Target, thioesterase: MSKQELVFEDYLFVFETVMCVRHTEIDLGQHVTIESLTALLSEARLRFLHAKGIKGINSDNQGLIIDTLQLVILSRIRVCEELLFEVGVEPIYDNGGSIVIKITRMHTGEVVAKARQHFRNYDFNLNKVIKHDNTTKEALYPHLFRL

Starting antibody Fv, numbered sequentially along each chain: VH: QVQLQQSDAELVKPGASVKISCKASGYFFTKYYMHWAKQKPEQGLEWIGYIDPQTGETKYNEKFKGKATLTADKSSSTAYMQLNSLTSEDSAVYFCKRNSAIHWGQGTTLTVSS VL: DIQMTQSPASLSVSVGETVTITCRASENIILLLAWYQQKQGKSPQLLVYAGSVLADGVPSRFSGSGSGTQYSLKINSLQSEDFGSYYCQHSLNGPRTFGGGTRLEIK

Co-folded model of the target and the binder:
Amino acid sequence: MSKQELVFEDYLFVFETVMCVRHTEIDLGQHVTIESLTALLSEARLRFLHAKGIKGINSDNQGLIIDTLQLVILSRIRVCEELLFEVGVEPIYDNGGSIVIKITRMHTGEVVAKARQHFRNYDFNLNKVIKHDNTTKEALYPHLFRL
Amino acid sequence: QVQLQQSDAELVKPGASVKISCKASGYFFTKYYMHWAKQKPEQGLEWIGYIDPQTGETKYNEKFKGKATLTADKSSSTAYMQLNSLTSEDSAVYFCKRNSAIHWGQGTTLTVSS
Amino acid sequence: DIQMTQSPASLSVSVGETVTITCRASENIILLLAWYQQKQGKSPQLLVYAGSVLADGVPSRFSGSGSGTQYSLKINSLQSEDFGSYYCQHSLNGPRTFGGGTRLEIK
Repeated sequence: MSKQELVFEDYLFVFETVMCVRHTEIDLGQHVTIESLTALLSEARLRFLHAKGIKGINSDNQGLIIDTLQLVILSRIRVCEELLFEVGVEPIYDNGGSIVIKITRMHTGEVVAKARQHFRNYDFNLNKVIKHDNTTKEALYPHLFRL
Repeated sequence: QVQLQQSDAELVKPGASVKISCKASGYFFTKYYMHWAKQKPEQGLEWIGYIDPQTGETKYNEKFKGKATLTADKSSSTAYMQLNSLTSEDSAVYFCKRNSAIHWGQGTTLTVSS
Repeated sequence: DIQMTQSPASLSVSVGETVTITCRASENIILLLAWYQQKQGKSPQLLVYAGSVLADGVPSRFSGSGSGTQYSLKINSLQSEDFGSYYCQHSLNGPRTFGGGTRLEIK
């Protein structure tokens, strides 16, 4: 069994952010579209990385890119729902890692979606995957695991 | 203040069934999977399976398919494990554990005695 | 299923000694490995998670290391309260199998 399931250890989740579903993010049935949910996942990831000091592409034209998304939708999400995004990172390796996200309804604890976004450290000048520098390793390693 | 309170020790006869409970408190029960493990005297731990309390989805160690059945009751925040067709090999301590490295129940001792 | 091979099965040592316990996984578990200590009659207690991160309240004489398929738990300057059983467990998909355990006894 080489492919990881979306069954996450709870100690991975070290960051939280709340988002409400907007009217522009729903279909005619008043439920969040998969496209909009993917965008909300990206926003949660970016807030997490920003909180860790990783603010997009650095001065050497290097940054984290997403190359794989695993997503399971467990419940339909309606407009104006308040959603808790719990975000963490699985242990990173030399040139990549995975951001994990669990989405719950704020007031009930019902899990509505789970995701894993695989990232690579990428040099846009060289157009290739590179190893993490020490700043990235420190930002994503020693401060991400809580009990 | 997460707590997992398991049901009391059981003494049962071979061939019977038993249902062990694990009552959760201090968190949203449906937010985390619940795992079960077996420990025979002087032996190591064996993983039995997990249940998603929200959906009822289960996954089992192949060794325990047919022996163990995992269920959950959202209204009482209680997970259950039923063990069927008991033999002396089922005599063990059984633990529930949240999908977390920290939160374990206190264990339920099952003794199967002829 | 991923097999976890833990060694040694038992170890008799004196207070103050340094001990290393190892676990080998049958496939890469990408640091998704925890170490537990279990005292007689008690539930397992977490020592290390994610391969190397100490759980809250765990003394610094404990350390975890390893990657890929090979992981170790090291106990420096053993104390009398460290005697008991130790287990590794992976949390990669499928059955979340445990290592066979290591009984740590006073010599």

All structures and binding effects here were computed, not measured, and may be mistaken.

## Variant 1

The swaps were heavy Lys31 to Asn, heavy Gln54 to Tyr and heavy Ser100 to Asn. Lys31 had formed a salt bridge with target Glu86 and contacted target Lys102 and Thr104. Gln54 had hydrogen-bonded to the backbone of target Val111, while Ser100 had only grazed the target.

The variant was predicted to bind far worse than the starting design, which remained the baseline. It could not be placed reliably, but losing the lysine's charge or the glutamine's hydrogen bond were plausible causes.

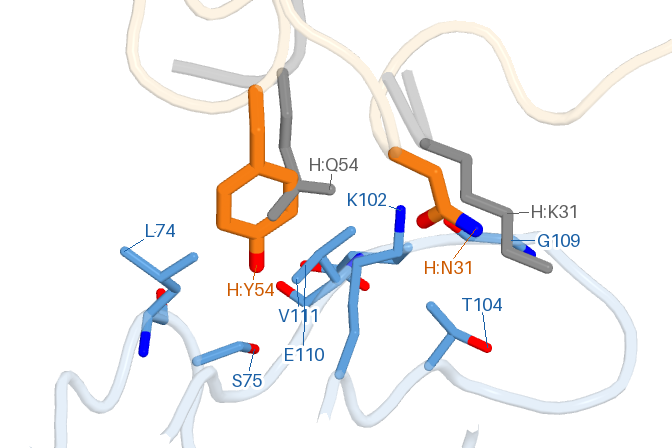
Heavy Lys31 to Asn and Gln54 to Tyr are overlaid on the baseline pose, with old side chains gray, new ones orange and target residues, including Lys102, Thr104 and Val111, blue. Dashes in these pictures mark polar contacts in a single prediction; some don't hold up in repeat predictions, and the text doesn't count them.

## Variant 2

Heavy Tyr50 to Ser was paired with light Leu32 to Arg. The tyrosine had hydrogen-bonded to target Glu5 and rested against target Val7, and the leucine had lain against target Pro91.

Predicted binding was far worse, and the baseline was kept. No dependable pose emerged. Both swaps put polar side chains opposite nonpolar target residues, which may have weakened packing.

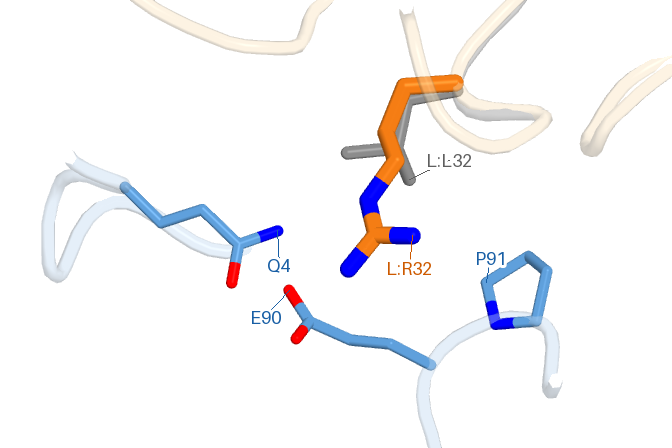
Light Leu32 to Arg is shown with target Gln4, Glu90 and Pro91.

## Variant 3

This variant carried light Leu92 to Met and light Arg96 to Phe, both in CDR-L3. Leu92 had lacked a stable target contact, and Arg96 had only brushed target Val7.

The pair was predicted to bind far worse and was dropped. The complex could not be modelled with confidence, and the sparse original contacts did not explain so large a loss.

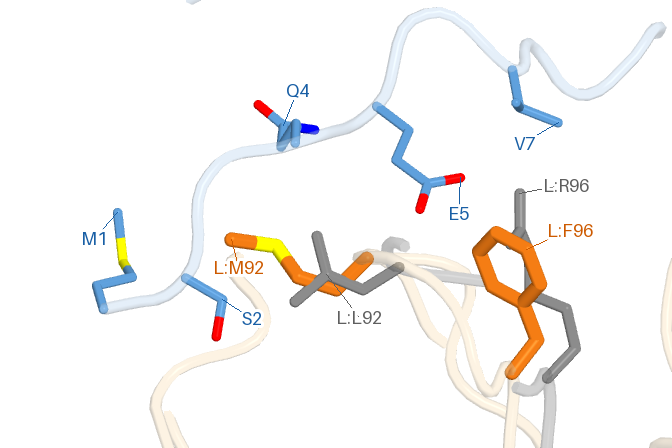
Light Leu92 to Met and Arg96 to Phe appear with target Gln4, Glu5 and Val7.

## Variant 4

Heavy Ser100 to Gly and heavy Ile102 to Pro, in CDR-H3, accompanied light Leu32 to Phe, in CDR-L1. Ser100 had grazed target Glu9 and Asp10, Ile102 had packed against target Leu147, and Leu32 against target Pro91.

Predicted to bind far better, this variant became the baseline. Phe32 reached target Lys3 and Glu90 as well as Pro91, whereas Gly100 hardly met the target and Pro102 had no lasting contact. Light Ser91 gained a hydrogen bond to target Glu9 and light Leu92 met target Lys3, while heavy Tyr50 lost its bond to target Glu5. Aromatic rings stack well on proline, and glycine and proline may have reshaped CDR-H3, but no swap was tested alone.

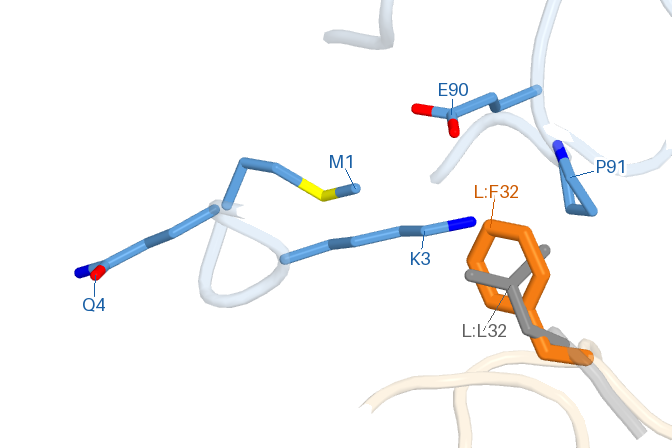
Light Leu32 to Phe is shown with target Lys3, Glu90 and Pro91.

## Variant 5

Light Leu31 to Gly was combined with light Gly51 to Ala. The CDR-L1 leucine had contacted target Pro91 and Tyr141, while the CDR-L2 glycine had no regular target partner.

Predicted binding was essentially unchanged, so the baseline stood. The pose shifted, with Gly31 just brushing Pro91 and Ala51 making no stable contact. A salt bridge from heavy Lys59 to target Glu5 and packing of light Val53 against target Tyr141 may have offset the missing leucine.

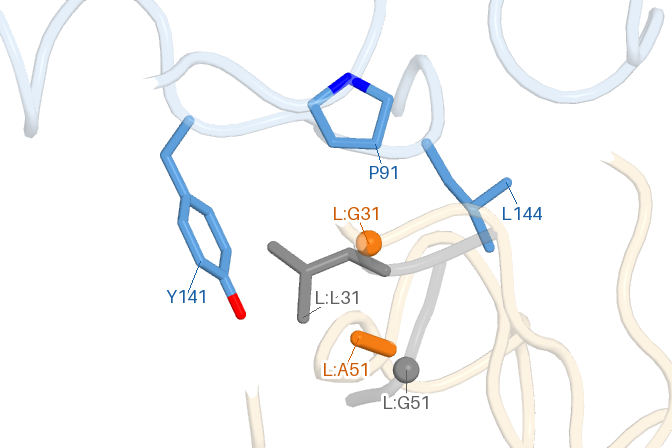
Light Leu31 to Gly and Gly51 to Ala appear with target Pro91, Tyr141 and Leu144.

## Variant 6

The swaps were heavy Lys31 to Tyr, light Tyr49 to Arg and light Asn93 to Gln. Lys31 had paired with target Glu86, the framework residue Tyr49 had packed against target Tyr11, and Asn93 against target Glu5.

This combination was predicted to bind far worse and was discarded. No reliable pose was found. Removing either the salt bridge or the contact between tyrosines could have been costly.

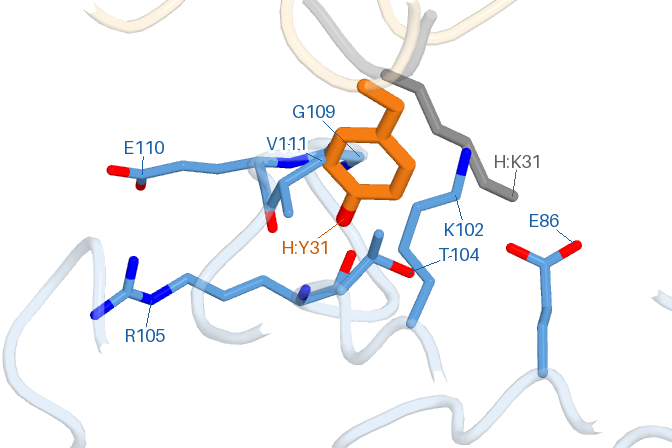
Heavy Lys31 to Tyr is overlaid on the baseline pose beside target Glu86, Lys102 and Thr104.

## Variant 7

Heavy Tyr32 to His, in CDR-H1, came with light Val53 to Ile, in CDR-L2. Tyr32 had rested on target Asp10, and Val53 on target His143.

The prediction was for worse binding, and neither swap was kept. His32 added a hydrogen bond to Asp10, and Ile53 additionally reached target Pro142. Packing was lost between heavy Lys31 and target Lys102, and between light Leu92 and target Lys3. The new contacts may not have repaid these losses and the smaller ring.

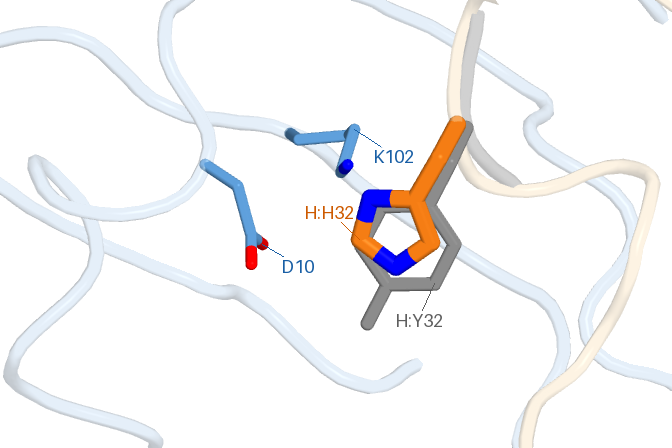
Heavy Tyr32 to His is shown with target Asp10 and Lys102.

## Variant 8

The light chain received Ile30 to Trp, Asn93 to Tyr and Arg96 to Asn. Ile30 had contacted target Met1. Asn93 had lain against target Glu5, with which Arg96 formed a salt bridge in this baseline.

Binding was predicted to be far worse, leaving the baseline in place. The pose was uncertain, but the missing positive charge or crowding by two large rings might have been responsible.

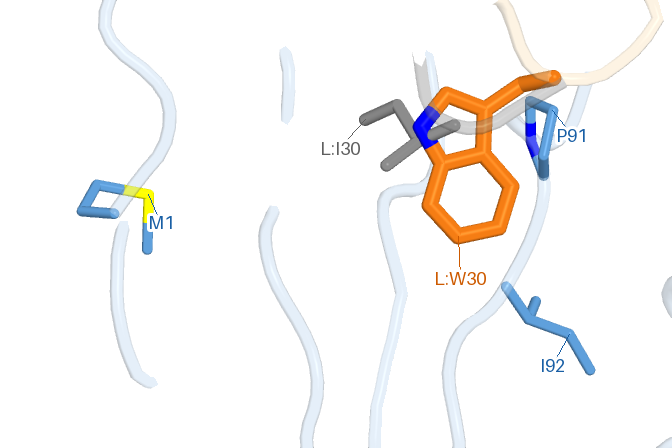
Light Ile30 to Trp appears with target Met1, Pro91 and Ile92.

## Variant 9

Heavy Gly100 to Ser, a reversion, joined light Leu31 to Gly and light Val53 to Ile. Gly100 had skimmed target Asp10, Leu31 had contacted target Pro91 and Tyr141, and Val53 had met target His143.

The variant was predicted to bind worse and was set aside. Ser100 only grazed target Tyr11, Ile53 only grazed target Pro142, and Gly31 had no persistent contact. Since Gly31 had been tolerated in variant 5, the serine or isoleucine seemed the likelier cause.

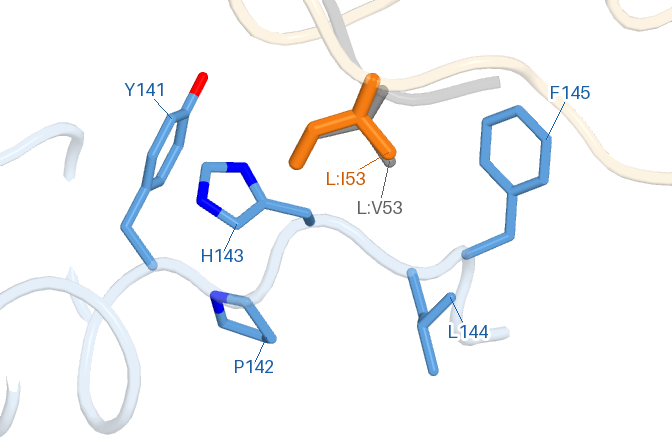
Light Val53 to Ile is shown with target Tyr141, Pro142 and His143.

## Variant 10

Heavy Ala101 to Ser was paired with light Val53 to Ile. The CDR-H3 alanine had made no consistent target contact, and the valine had packed against target His143.

Predicted binding stayed about the same, and the baseline was retained. Ile53 kept the His143 contact. Ser101 brushed target Tyr11, whose backbone gained a hydrogen bond to that of heavy Gly100, and heavy Lys59 paired with target Glu5. Losses elsewhere, including the bond from light Ser91 to target Glu9, may have cancelled these gains.

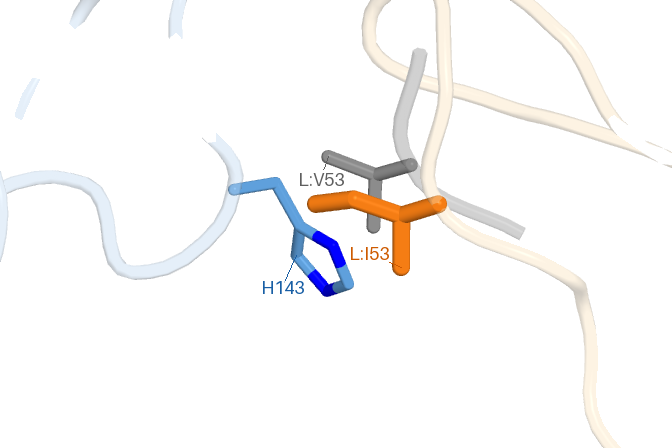
Light Val53 to Ile appears beside target His143.

## Variant 11

This variant combined heavy Thr55 to Leu, light Ile30 to Phe and light Phe32 to Asp. Thr55 had scarcely reached target Leu74, Ile30 had contacted target Met1, and Phe32 had covered target Lys3, Glu90 and Pro91.

Far worse binding was predicted, and the swaps were dropped. Although no trustworthy pose was obtained, aspartate would probably have forfeited the ring's packing and placed a negative charge near target Glu90. The other swaps may also have contributed.

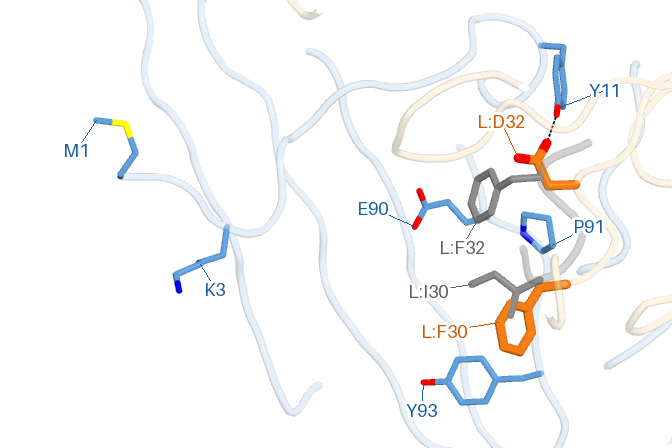
Light Phe32 to Asp and Ile30 to Phe are shown with target Met1, Lys3, Glu90 and Pro91.

## Variant 12

Heavy Glu57 to Asn, in CDR-H2, accompanied light Val53 to Ile. Glu57 had lacked a stable target partner, while Val53 had rested on target His143.

The pair was predicted to bind worse and was not carried forward. Ile53 stayed on His143, and Asn57 grazed target Glu5. That glutamate gained a hydrogen bond from heavy Tyr33, but lost its salt bridge with light Arg96 and lay close to heavy Asp52. Trading an opposite charge for a like one may have explained the decline.

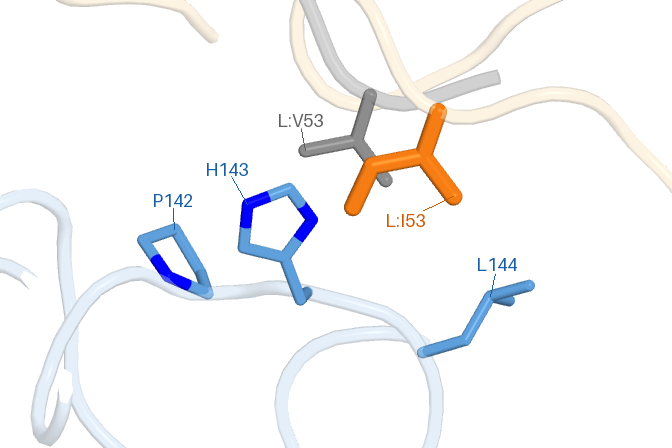
Light Val53 to Ile appears with target Pro142, His143 and Leu144.

## Variant 13

The swaps were heavy Lys31 to Tyr and light Ser52 to Arg. Lys31 had engaged target Glu86, Lys102 and Thr104, whereas Ser52 had only skimmed target Leu144.

Predicted binding was far worse, and the baseline held. The antibody could not be positioned reliably. Every variant replacing heavy Lys31 had fared similarly, suggesting that its salt bridge mattered, although other swaps were always present.

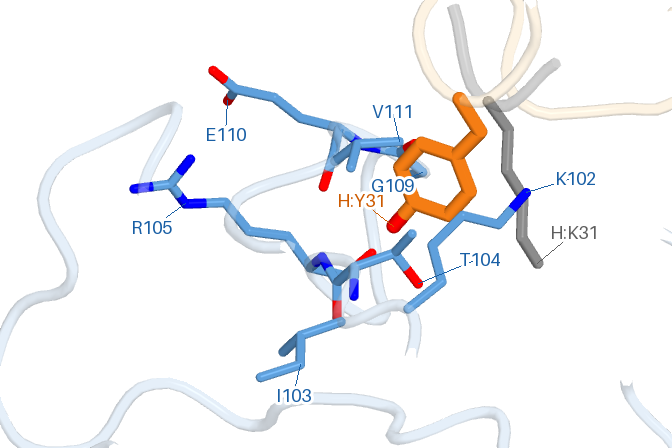
Heavy Lys31 to Tyr is overlaid on the baseline pose near target Lys102, Thr104 and Gly109.

## Variant 14

Heavy Ala101 to Ser was combined with light Leu31 to Gly. The alanine had no lasting target contact, and the leucine had packed against target Pro91 and Tyr141.

This variant was predicted to bind better and became the baseline. Ser101 and Gly31 only brushed target Tyr11 and Pro91, respectively. As in variant 10, heavy Gly100 bonded to the Tyr11 backbone and heavy Lys59 paired with target Glu5, while light Ser91 lost its bond to target Glu9. Light Val53 also reached target Pro142. Ser101 may have favored the backbone bond, with a benefit masked earlier by light Ile53, but neither swap was isolated.

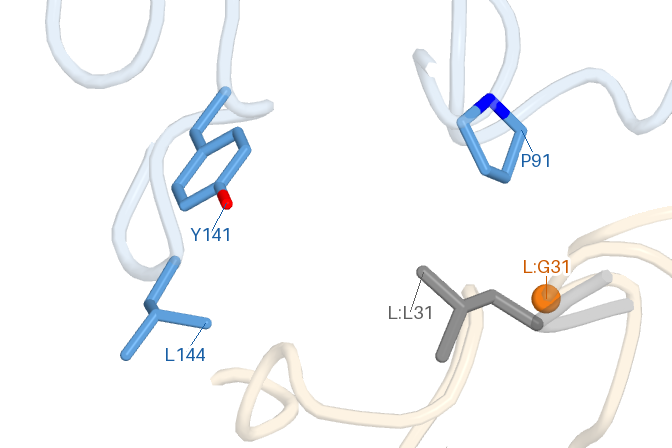
Light Leu31 to Gly is shown with target Pro91, Tyr141 and Leu144.

## Resulting design

Variant 14 was the best overall and was predicted to bind far better than the start. It carried heavy Ser100 to Gly, Ala101 to Ser and Ile102 to Pro, with light Leu31 to Gly and Leu32 to Phe.

Final sequence: VH: QVQLQQSDAELVKPGASVKISCKASGYFFTKYYMHWAKQKPEQGLEWIGYIDPQTGETKYNEKFKGKATLTADKSSSTAYMQLNSLTSEDSAVYFCKRNGSPHWGQGTTLTVSS VL: DIQMTQSPASLSVSVGETVTITCRASENIIGFLAWYQQKQGKSPQLLVYAGSVLADGVPSRFSGSGSGTQYSLKINSLQSEDFGSYYCQHSLNGPRTFGGGTRLEIK

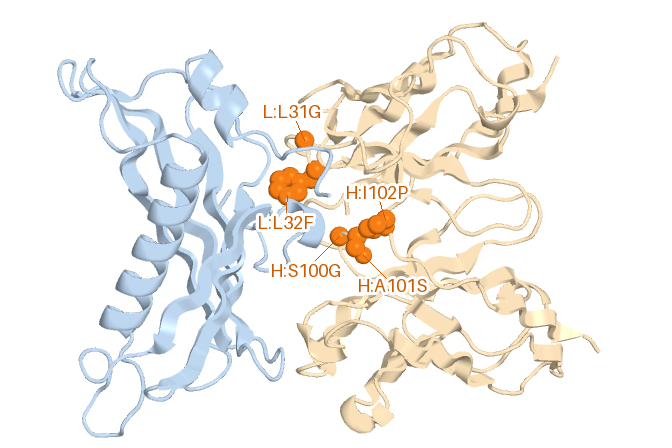
The whole final complex is shown with the target pale blue, the binder pale orange and side chains differing from the start as orange spheres.

The predictions favored positive side chains opposite the target's glutamates: heavy Lys31 at Glu86, and heavy Lys59 and light Arg96 at Glu5. Aromatic rings supplied much of the packing, with light Phe32 on target Glu90 and Pro91, light Tyr49 on target Tyr11, heavy Tyr32 on target Asp10, and heavy Tyr33 and Tyr50 on target Val7. Heavy Gln54, Asn99 and Gly100 hydrogen-bonded to the target backbone, and Gly-Ser-Pro at heavy 100 to 102 appeared to suit the site through loop shape.

Although swaps were only tested in groups, the predictions argued against removing heavy Lys31 or light Arg96, putting either charge at light 32, replacing the contacting tyrosines, or enlarging light Val53 to isoleucine, which never featured in an improvement.